# Substitutions in a minibinder against a VRR-NUC domain-containing protein

The target was a VRR-NUC domain-containing protein from Eubacteriales, possibly represented here by a single domain.

Target sequence: MLTIKESQEQAWLFQWAGYYEQRFPELRLLFHVPNGGRREKREAASLKRQGVKAGVPDLVLPSPHGGYCGLYIELKAGKNKTSKEQDEWIELLKEQGYFVTVCYGWREAADTIENYLMQPRTTILKNIS

The binder was a helical minibinder of 68 residues, with the starting sequence: MRRRRELLEEMREVLKELRRNPGDEELYERFDELVEEFFEAGGSPNDEELLDILFEDYDVYREARRSR

In silico complex, binder last:
């Protein structure tokens, strides 16, 4: 089951994010969208009713940089291909102004995040009360 | 315990080779294999020495990609 290696890659990426937070404070905003894994049928149905959607990229960094609204990453282990559902989500998110990419392993994801964060902040209106 | 310690030492040796040849994909694959063996030997993914080694490996990887 390749998911054990993917889940470990993801865990290391978040350890990296904690380690590099002093350099890039925006890493506090990096979070994981819960996906996949083996579930009994009733649990899967309950999660779907609560809004869990197949194909959503694994990782979100909602910090606008480089003219983008934020960053989405689909994290893969090995040479696994994206599914059709994942490809659809990737295109929809790109249309909304997000930077969206597929990364193979935590090293590539970390490098991608650093490059993204080194770009200037996107100029947008802030929600101020 | 001795096997886990030996695996960490092997990871460091691979890292030294990576510093000489940072684009060598076989070395990254060997590094990842050693990490999996470390877990099979009962090593923790939160092991402080492992994390130090992993982040040094990342620094080598990052520099190689940015030098191209």

The site on the target was mostly helical. It combined an aromatic surface formed by Trp12, Trp16, Tyr19, Tyr20 and Trp106 with polar residues such as Gln8 and Gln15 and the charged residues Arg107, Glu108, Asp111 and Glu114. The binder approached it mainly through its second and third helices.

All structures and effects on binding were computed with a model rather than measured. Each round modified the best design so far, termed the baseline, and was compared with it.

## Round 1: R65A

Arg65, in the binder's third helix, formed a salt bridge with target Asp111. The R65A variant was predicted to bind the target better than the starting design and became the baseline.

Ala65 only grazed Asp111, while binder Tyr58 gained a hydrogen bond to that residue's backbone and binder Asp32 met target Trp12. The helix may have settled more favorably, although the contacts did not clearly explain the gain.

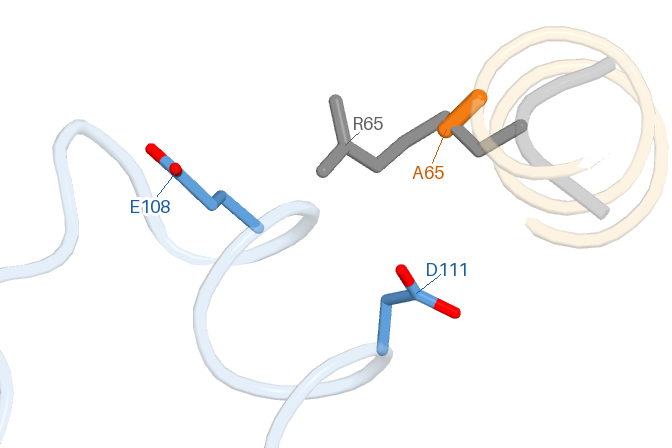
R65A near target Glu108 and Asp111, with the old side chain in gray, the new one in orange and target residues in blue. In every panel, a dashed line is a polar contact in that particular model; the text goes by what most predictions agree on, which may be fewer bonds.

## Round 2: D24S/E37Q/Y61E

Binder Asp24 and Glu37 had no persistent target contact, whereas Tyr61 in the third helix lay against target Arg107 and Glu108. The predicted outcome of D24S/E37Q/Y61E was a loss of binding, and the baseline was retained.

Glu61 scarcely reached Arg107, and binder Tyr28 lost contact with that arginine. Removal of the aromatic ring was a plausible cause, though it was not tested separately here.

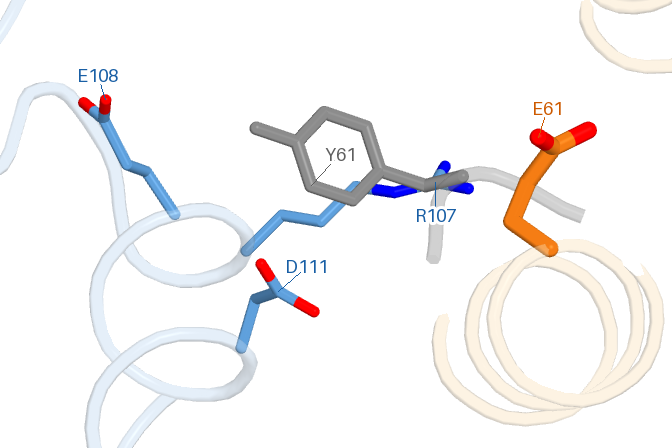
Y61E beside target Arg107, Glu108 and Asp111.

## Round 3: E36A/F39L

In the baseline's second helix, Glu36 rested against target Trp12, which Phe39 only brushed. E36A/F39L appeared beneficial to modelled binding, and both substitutions were carried forward.

Leu39 now packed against Trp12, and binder Ala36 and Glu40 met target Leu2. Binder Pro45 gained contact with target Gln8 and a backbone hydrogen bond to Trp12. Leucine may have fitted the indole ring better, and alanine may have suited the nonpolar surroundings better than a carboxylate, but their contributions were not separated.

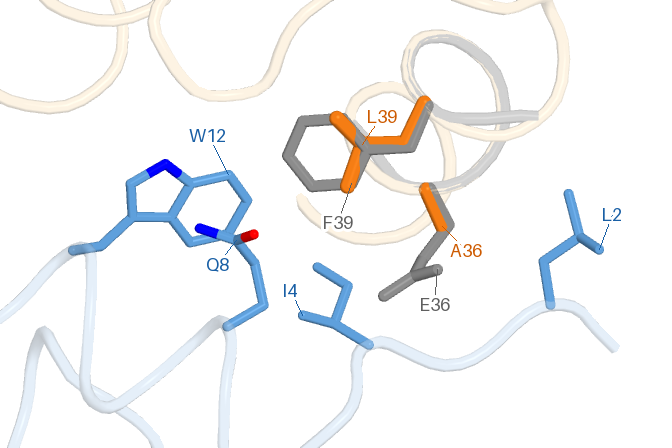
E36A/F39L with target Leu2, Ile4, Gln8 and Trp12, the old binder superimposed on the new pose.

## Round 4: L54P

Leu54, in the binder's third helix, sat against target Trp12. The L54P variant was predicted to be a far worse binder than the baseline and was discarded.

The variant could not be placed reliably on the target. Proline lacks the amide hydrogen needed for helical hydrogen bonding, so it probably distorted the helix while also removing a hydrophobic partner of Trp12.

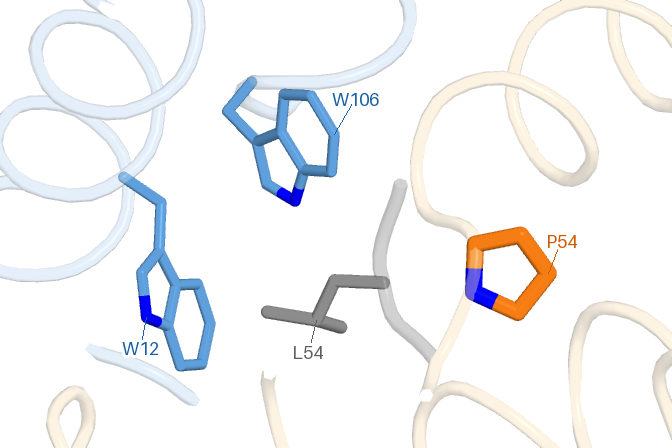
L54P with target Trp12 and Trp106, the variant superimposed on the earlier design's pose.

## Round 5: P45V/Y61Q

Binder loop residue Pro45 touched target Gln8 and Trp12, with a backbone hydrogen bond to the latter, and Tyr61 contacted target Arg107 and Asp111. The computed outcome of P45V/Y61Q was a loss of binding, leaving the baseline unchanged.

The Val45 backbone bonded to target Gln15 instead, Gln61 made no lasting contact, and binder Asp32 lost its salt bridge to Arg107. Either substitution could have been responsible.

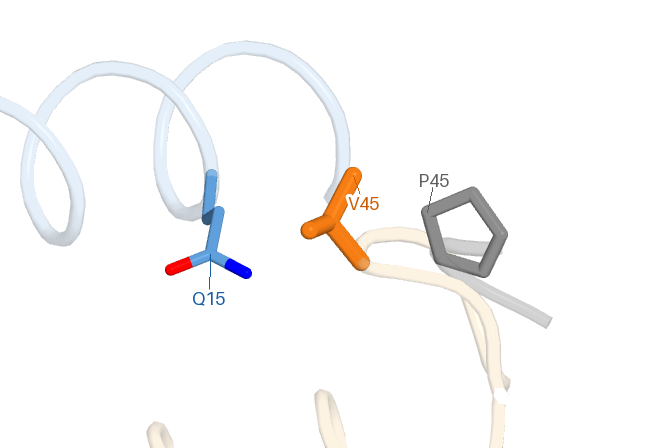
P45V with target Gln15, the old binder superimposed on the new pose.

## Round 6: E37Q/P45V/N46Y

Binder Glu37 touched target Leu2, Pro45 lay against target Gln8 and Trp12, and Asn46 formed a hydrogen bond with target Gln15. E37Q/P45V/N46Y appeared highly beneficial to predicted binding, and the variant became the baseline.

Gln37 and Val45 preserved their predecessors' contacts, while Tyr46 lay across target Ala11 and Gln15. Binder Asp32, Leu39 and Leu50 gained contacts with target Ile4, Gln8 and Trp12, respectively. The broad tyrosine ring plausibly buried more of the target helix, although no single substitution could be credited.

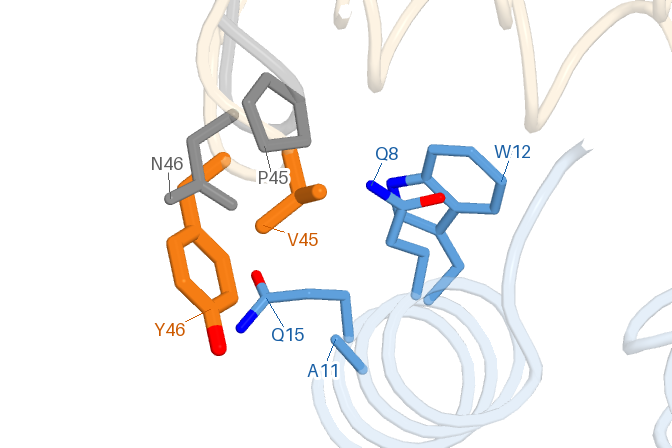
P45V/N46Y beside target Gln8, Ala11, Trp12 and Gln15.

## Round 7: M1S/Y61Q

Binder Met1 had no stable target contact, while Tyr61 covered target Arg107, Glu108 and Asp111. The M1S/Y61Q variant was modelled as a worse binder than the baseline and was not kept.

Neither new residue engaged the target steadily. Binder Arg62 gained a salt bridge to Asp111, but Arg66 lost its bridge to target Glu114, and Tyr58 its hydrogen bond to the Asp111 backbone. Given its place at the interface, Y61Q was the likelier cause.

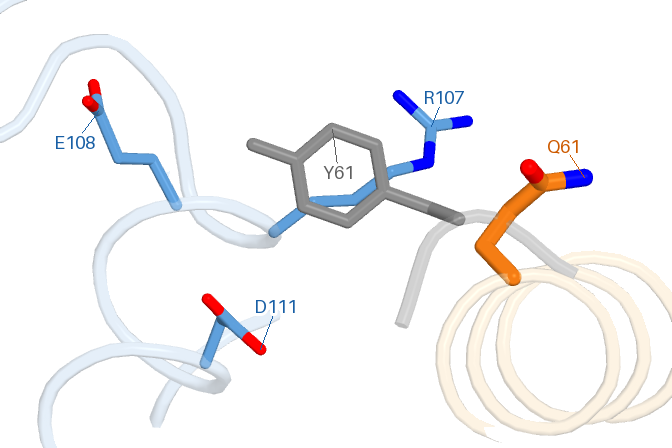
Y61Q beside target Arg107, Glu108 and Asp111.

## Round 8: D52E/Y61Q/R68Q

Binder Asp52 and Arg68 lacked persistent target contacts, and Tyr61 lay over target Arg107, Glu108 and Asp111. The predicted outcome of D52E/Y61Q/R68Q was a large loss of binding, so the baseline stood.

The binder shifted, bringing Gln61 to target Glu114 and Glu52 just within reach of target Tyr19. Binder Val35 left target Ile4 and Trp12, and Asp32 lost its salt bridge to Arg107. The new contacts apparently did not compensate.

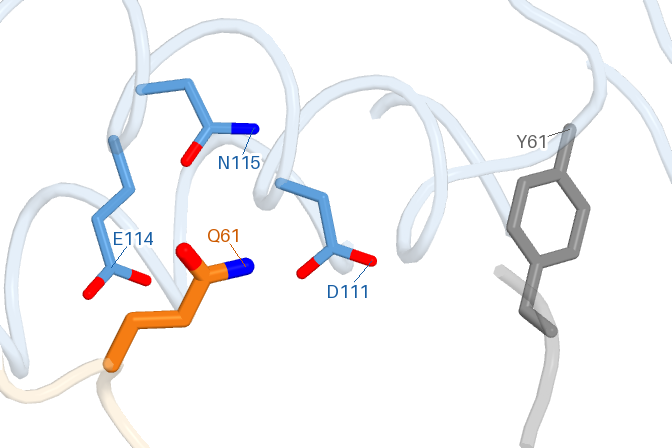
Y61Q with target Asp111, Glu114 and Asn115, the old binder superimposed on the new pose.

## Round 9: A36Y/Q37I/Y61W

Binder Ala36 touched target Leu2 and Thr3, Gln37 also touched Leu2, and Tyr61 contacted target Arg107, Glu108 and Asp111. A36Y/Q37I/Y61W appeared highly detrimental to computed binding and was rejected.

Trp61 kept the tyrosine's partners, but Tyr36 retained only Leu2 and Ile37 disengaged. Binder Val35, Glu40 and Val45 lost contact with target Ile4, Leu2 and Gln8, respectively. This suggested crowding by the bulky Tyr36, without excluding a cost from the other substitutions.

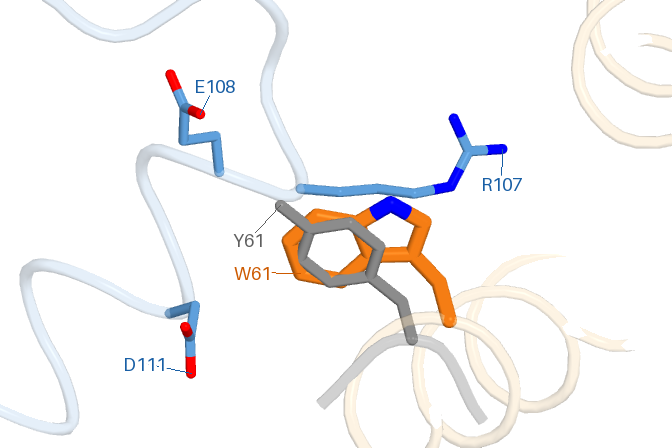
Y61W beside target Arg107, Glu108 and Asp111.

## Round 10: D59E/Y61Q

In the binder's third helix, Asp59 formed a hydrogen bond with target Tyr20, and Tyr61 covered the charged patch around target Arg107. The D59E/Y61Q variant was predicted to bind far worse than the baseline, which was retained.

The longer Glu59 kept the hydrogen bond, leaned on Tyr20 and reached target Arg23 for a salt bridge. Gln61 held no steady contact, a loss that probably outweighed any benefit from Glu59.

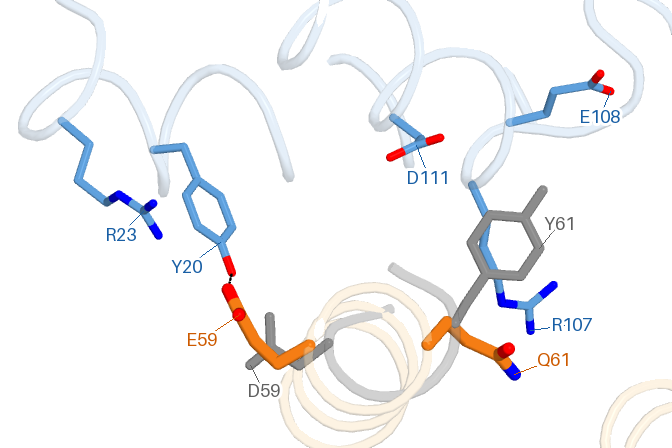
D59E/Y61Q with target Tyr20, Arg23, Arg107, Glu108 and Asp111.

## Round 11: E26A/A65K

Glu26, in the binder's second helix, had no lasting target contact, and Ala65 only grazed target Asp111. The modelled outcome of E26A/A65K was no real change in binding, and neither substitution was adopted.

Ala26 remained unengaged, and Lys65 merely brushed Asp111 without forming a salt bridge. A positive charge at this peripheral position therefore seemed to offer little.

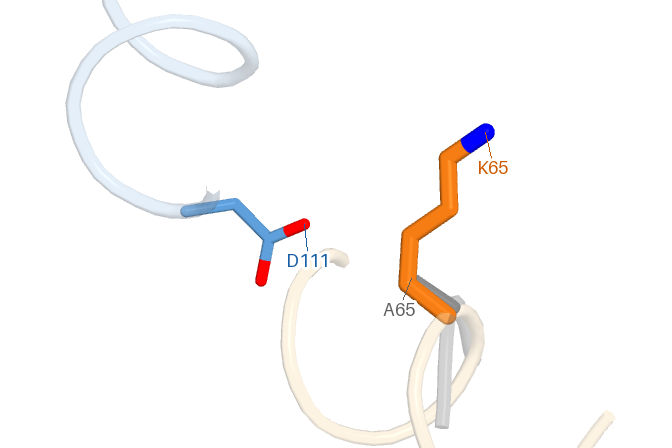
A65K beside target Asp111.

## Round 12: Y61Q

Binder Tyr61, which lay against target Arg107, Glu108 and Asp111, was replaced alone. Y61Q appeared highly detrimental to predicted binding, and the baseline was kept.

Gln61 made only glancing contact with Arg107, and binder Tyr58 lost its hydrogen bond to the Asp111 backbone. This isolated the cost of Y61Q. The flat ring probably covered the aliphatic portions of the charged target side chains and steadied the helix in a way that flexible glutamine could not.

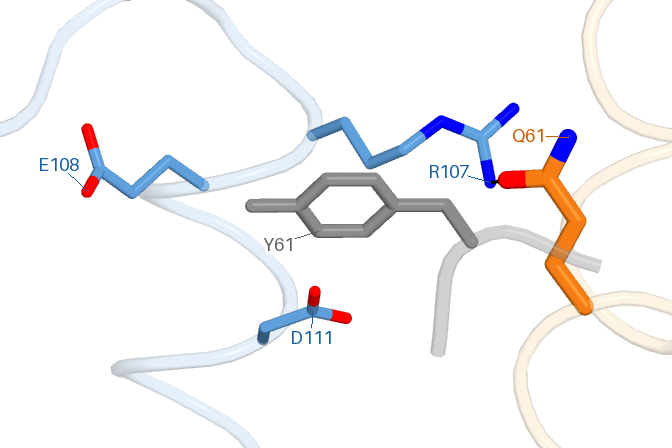
Y61Q with target Arg107, Glu108 and Asp111.

## Round 13: F31A/E40K/Y58H

Binder Phe31 brushed target Arg107, and Glu40 touched target Leu2. Binder Tyr58 nestled among target Trp16, Tyr20, Trp106, Arg107, Ala110 and Asp111, hydrogen bonding to Glu114 and the backbone of Ala110 and Asp111. The F31A/E40K/Y58H variant was computed to be a far worse binder than the baseline and was discarded.

No reliable binding arrangement emerged. The smaller histidine probably could neither fill the pocket nor reproduce the hydroxyl's bonds, although F31A or the charge reversal in E40K may have contributed.

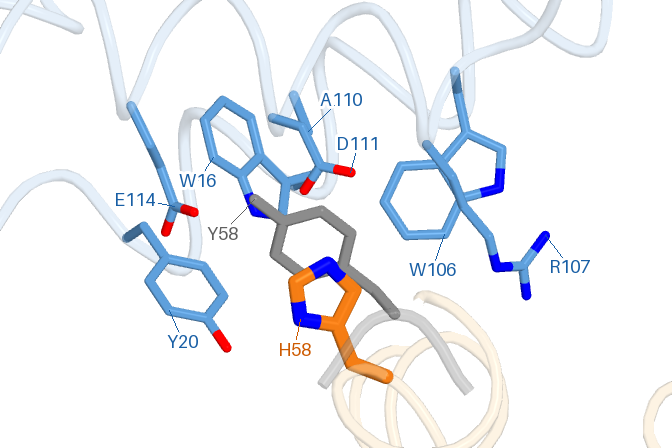
Y58H among target Trp16, Tyr20, Trp106, Arg107, Ala110, Asp111 and Glu114.

## Round 14: Y61Q/R68Q

Binder Tyr61 contacted target Arg107, Glu108 and Asp111, whereas the terminal Arg68 had no regular target partner. The predicted outcome of Y61Q/R68Q was a large loss of binding, and the baseline remained.

Neither glutamine engaged the target steadily. The binder shifted as in round 8, with its Leu15 meeting target Trp12 as Val35 withdrew. Y61Q could account for the loss, but the contacts did not explain why a shift accompanied R68Q.

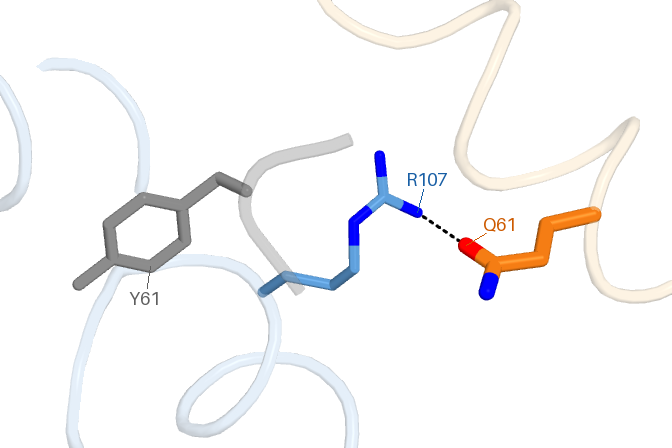
Y61Q with target Arg107, the old binder superimposed on the new pose.

## Round 15: M1S/A36E/Y46D

Binder Met1 had no stable target contact, Ala36 touched target Leu2 and Thr3, and Tyr46 covered target Ala11 and Gln15. M1S/A36E/Y46D appeared highly detrimental to modelled binding and was not carried forward.

Glu36 hardly reached Leu2, and Asp46 offered a hydrogen bond to Gln15 in place of the ring's packing. Binder Asp32 also came near the like-charged target Glu9. Carboxylates at positions 36 and 46 seemed poor replacements for nonpolar surface, though their separate effects were unresolved.

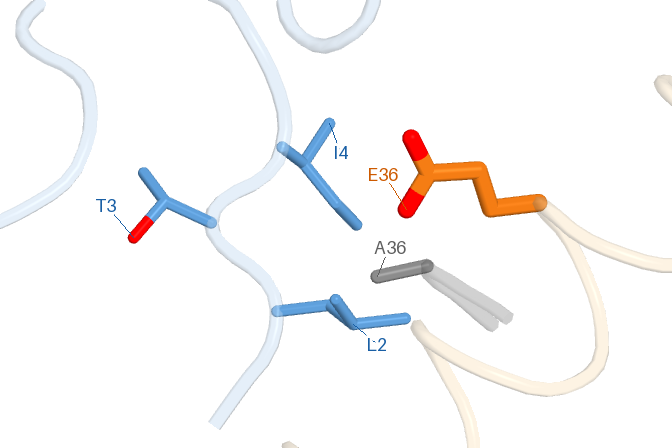
A36E beside target Leu2, Thr3 and Ile4.

## Round 16: L50H/F55M/Y58R

In the binder's third helix, Leu50 touched target Trp12, Phe55 contacted target Gln15, Trp16, Tyr19 and Trp106, and Tyr58 filled the adjoining pocket. The L50H/F55M/Y58R variant was predicted to bind far worse than the baseline and was rejected.

Its position on the target could not be assigned with confidence. Placing polar or charged groups against the target's aromatic surface and removing the Phe55 ring probably dismantled the interface core, though no substitution was isolated.

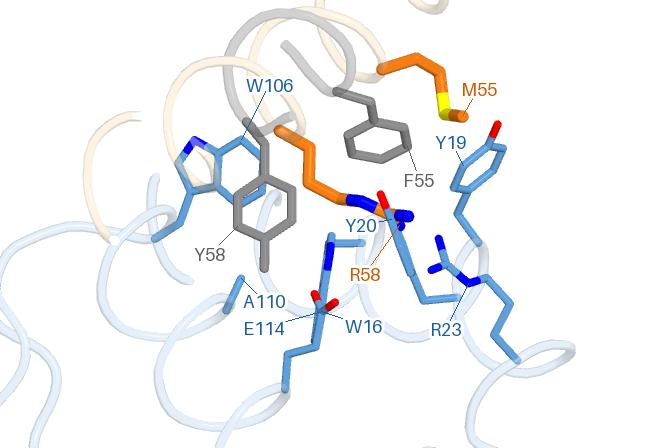
F55M/Y58R with target Trp16, Tyr19, Tyr20, Arg23, Trp106, Ala110 and Glu114, the variant superimposed on the earlier design's pose.

## Final design and target preferences

The best design came from round 6 and carried E36A/E37Q/F39L/P45V/N46Y/R65A. It was predicted to bind far better than the starting design, with a confidently modelled interface.

Final sequence: MRRRRELLEEMREVLKELRRNPGDEELYERFDELVAQFLEAGGSVYDEELLDILFEDYDVYREAARSR

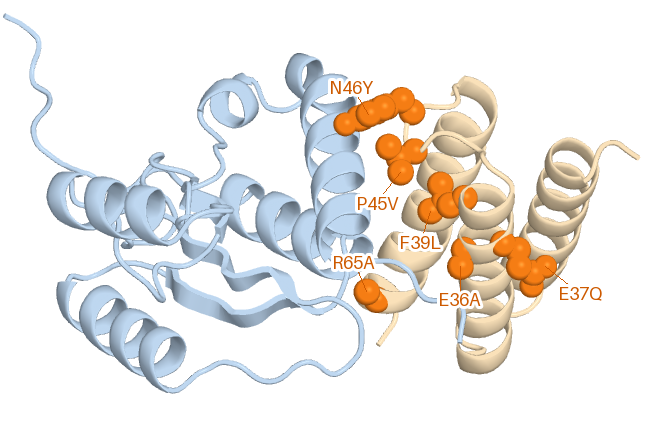
The final complex, with the target in pale blue, the binder in pale orange and side chains that differ from the start as orange spheres.

The predictions favored an aromatic face on the binder's third helix, with Phe55 and Tyr58 against target Trp16 and Trp106, and Tyr61 across target Arg107, Glu108 and Asp111. Of these, only Tyr61 was tested alone. They also favored surrounding target Trp12 with aliphatic side chains, supplied by binder Val35, Leu39, Val45, Leu50 and Leu54. Combined substitutions supported a small residue at binder position 36, beside target Leu2, and a tyrosine at position 46, over target Ala11 and Gln15. Salt bridges from binder Asp32 and Asp57 to target Arg107, and from binder Arg62 and Arg66 to target Glu114, bordered this core but were not tested directly.

The predictions disfavored proline at binder position 54 and glutamine at 61 and, less directly, acidic residues at 36, 46 or 61, bulk at 36 and replacement of Tyr58. Overall, they favored preserving close aromatic and aliphatic packing over adding charge pairs at the rim.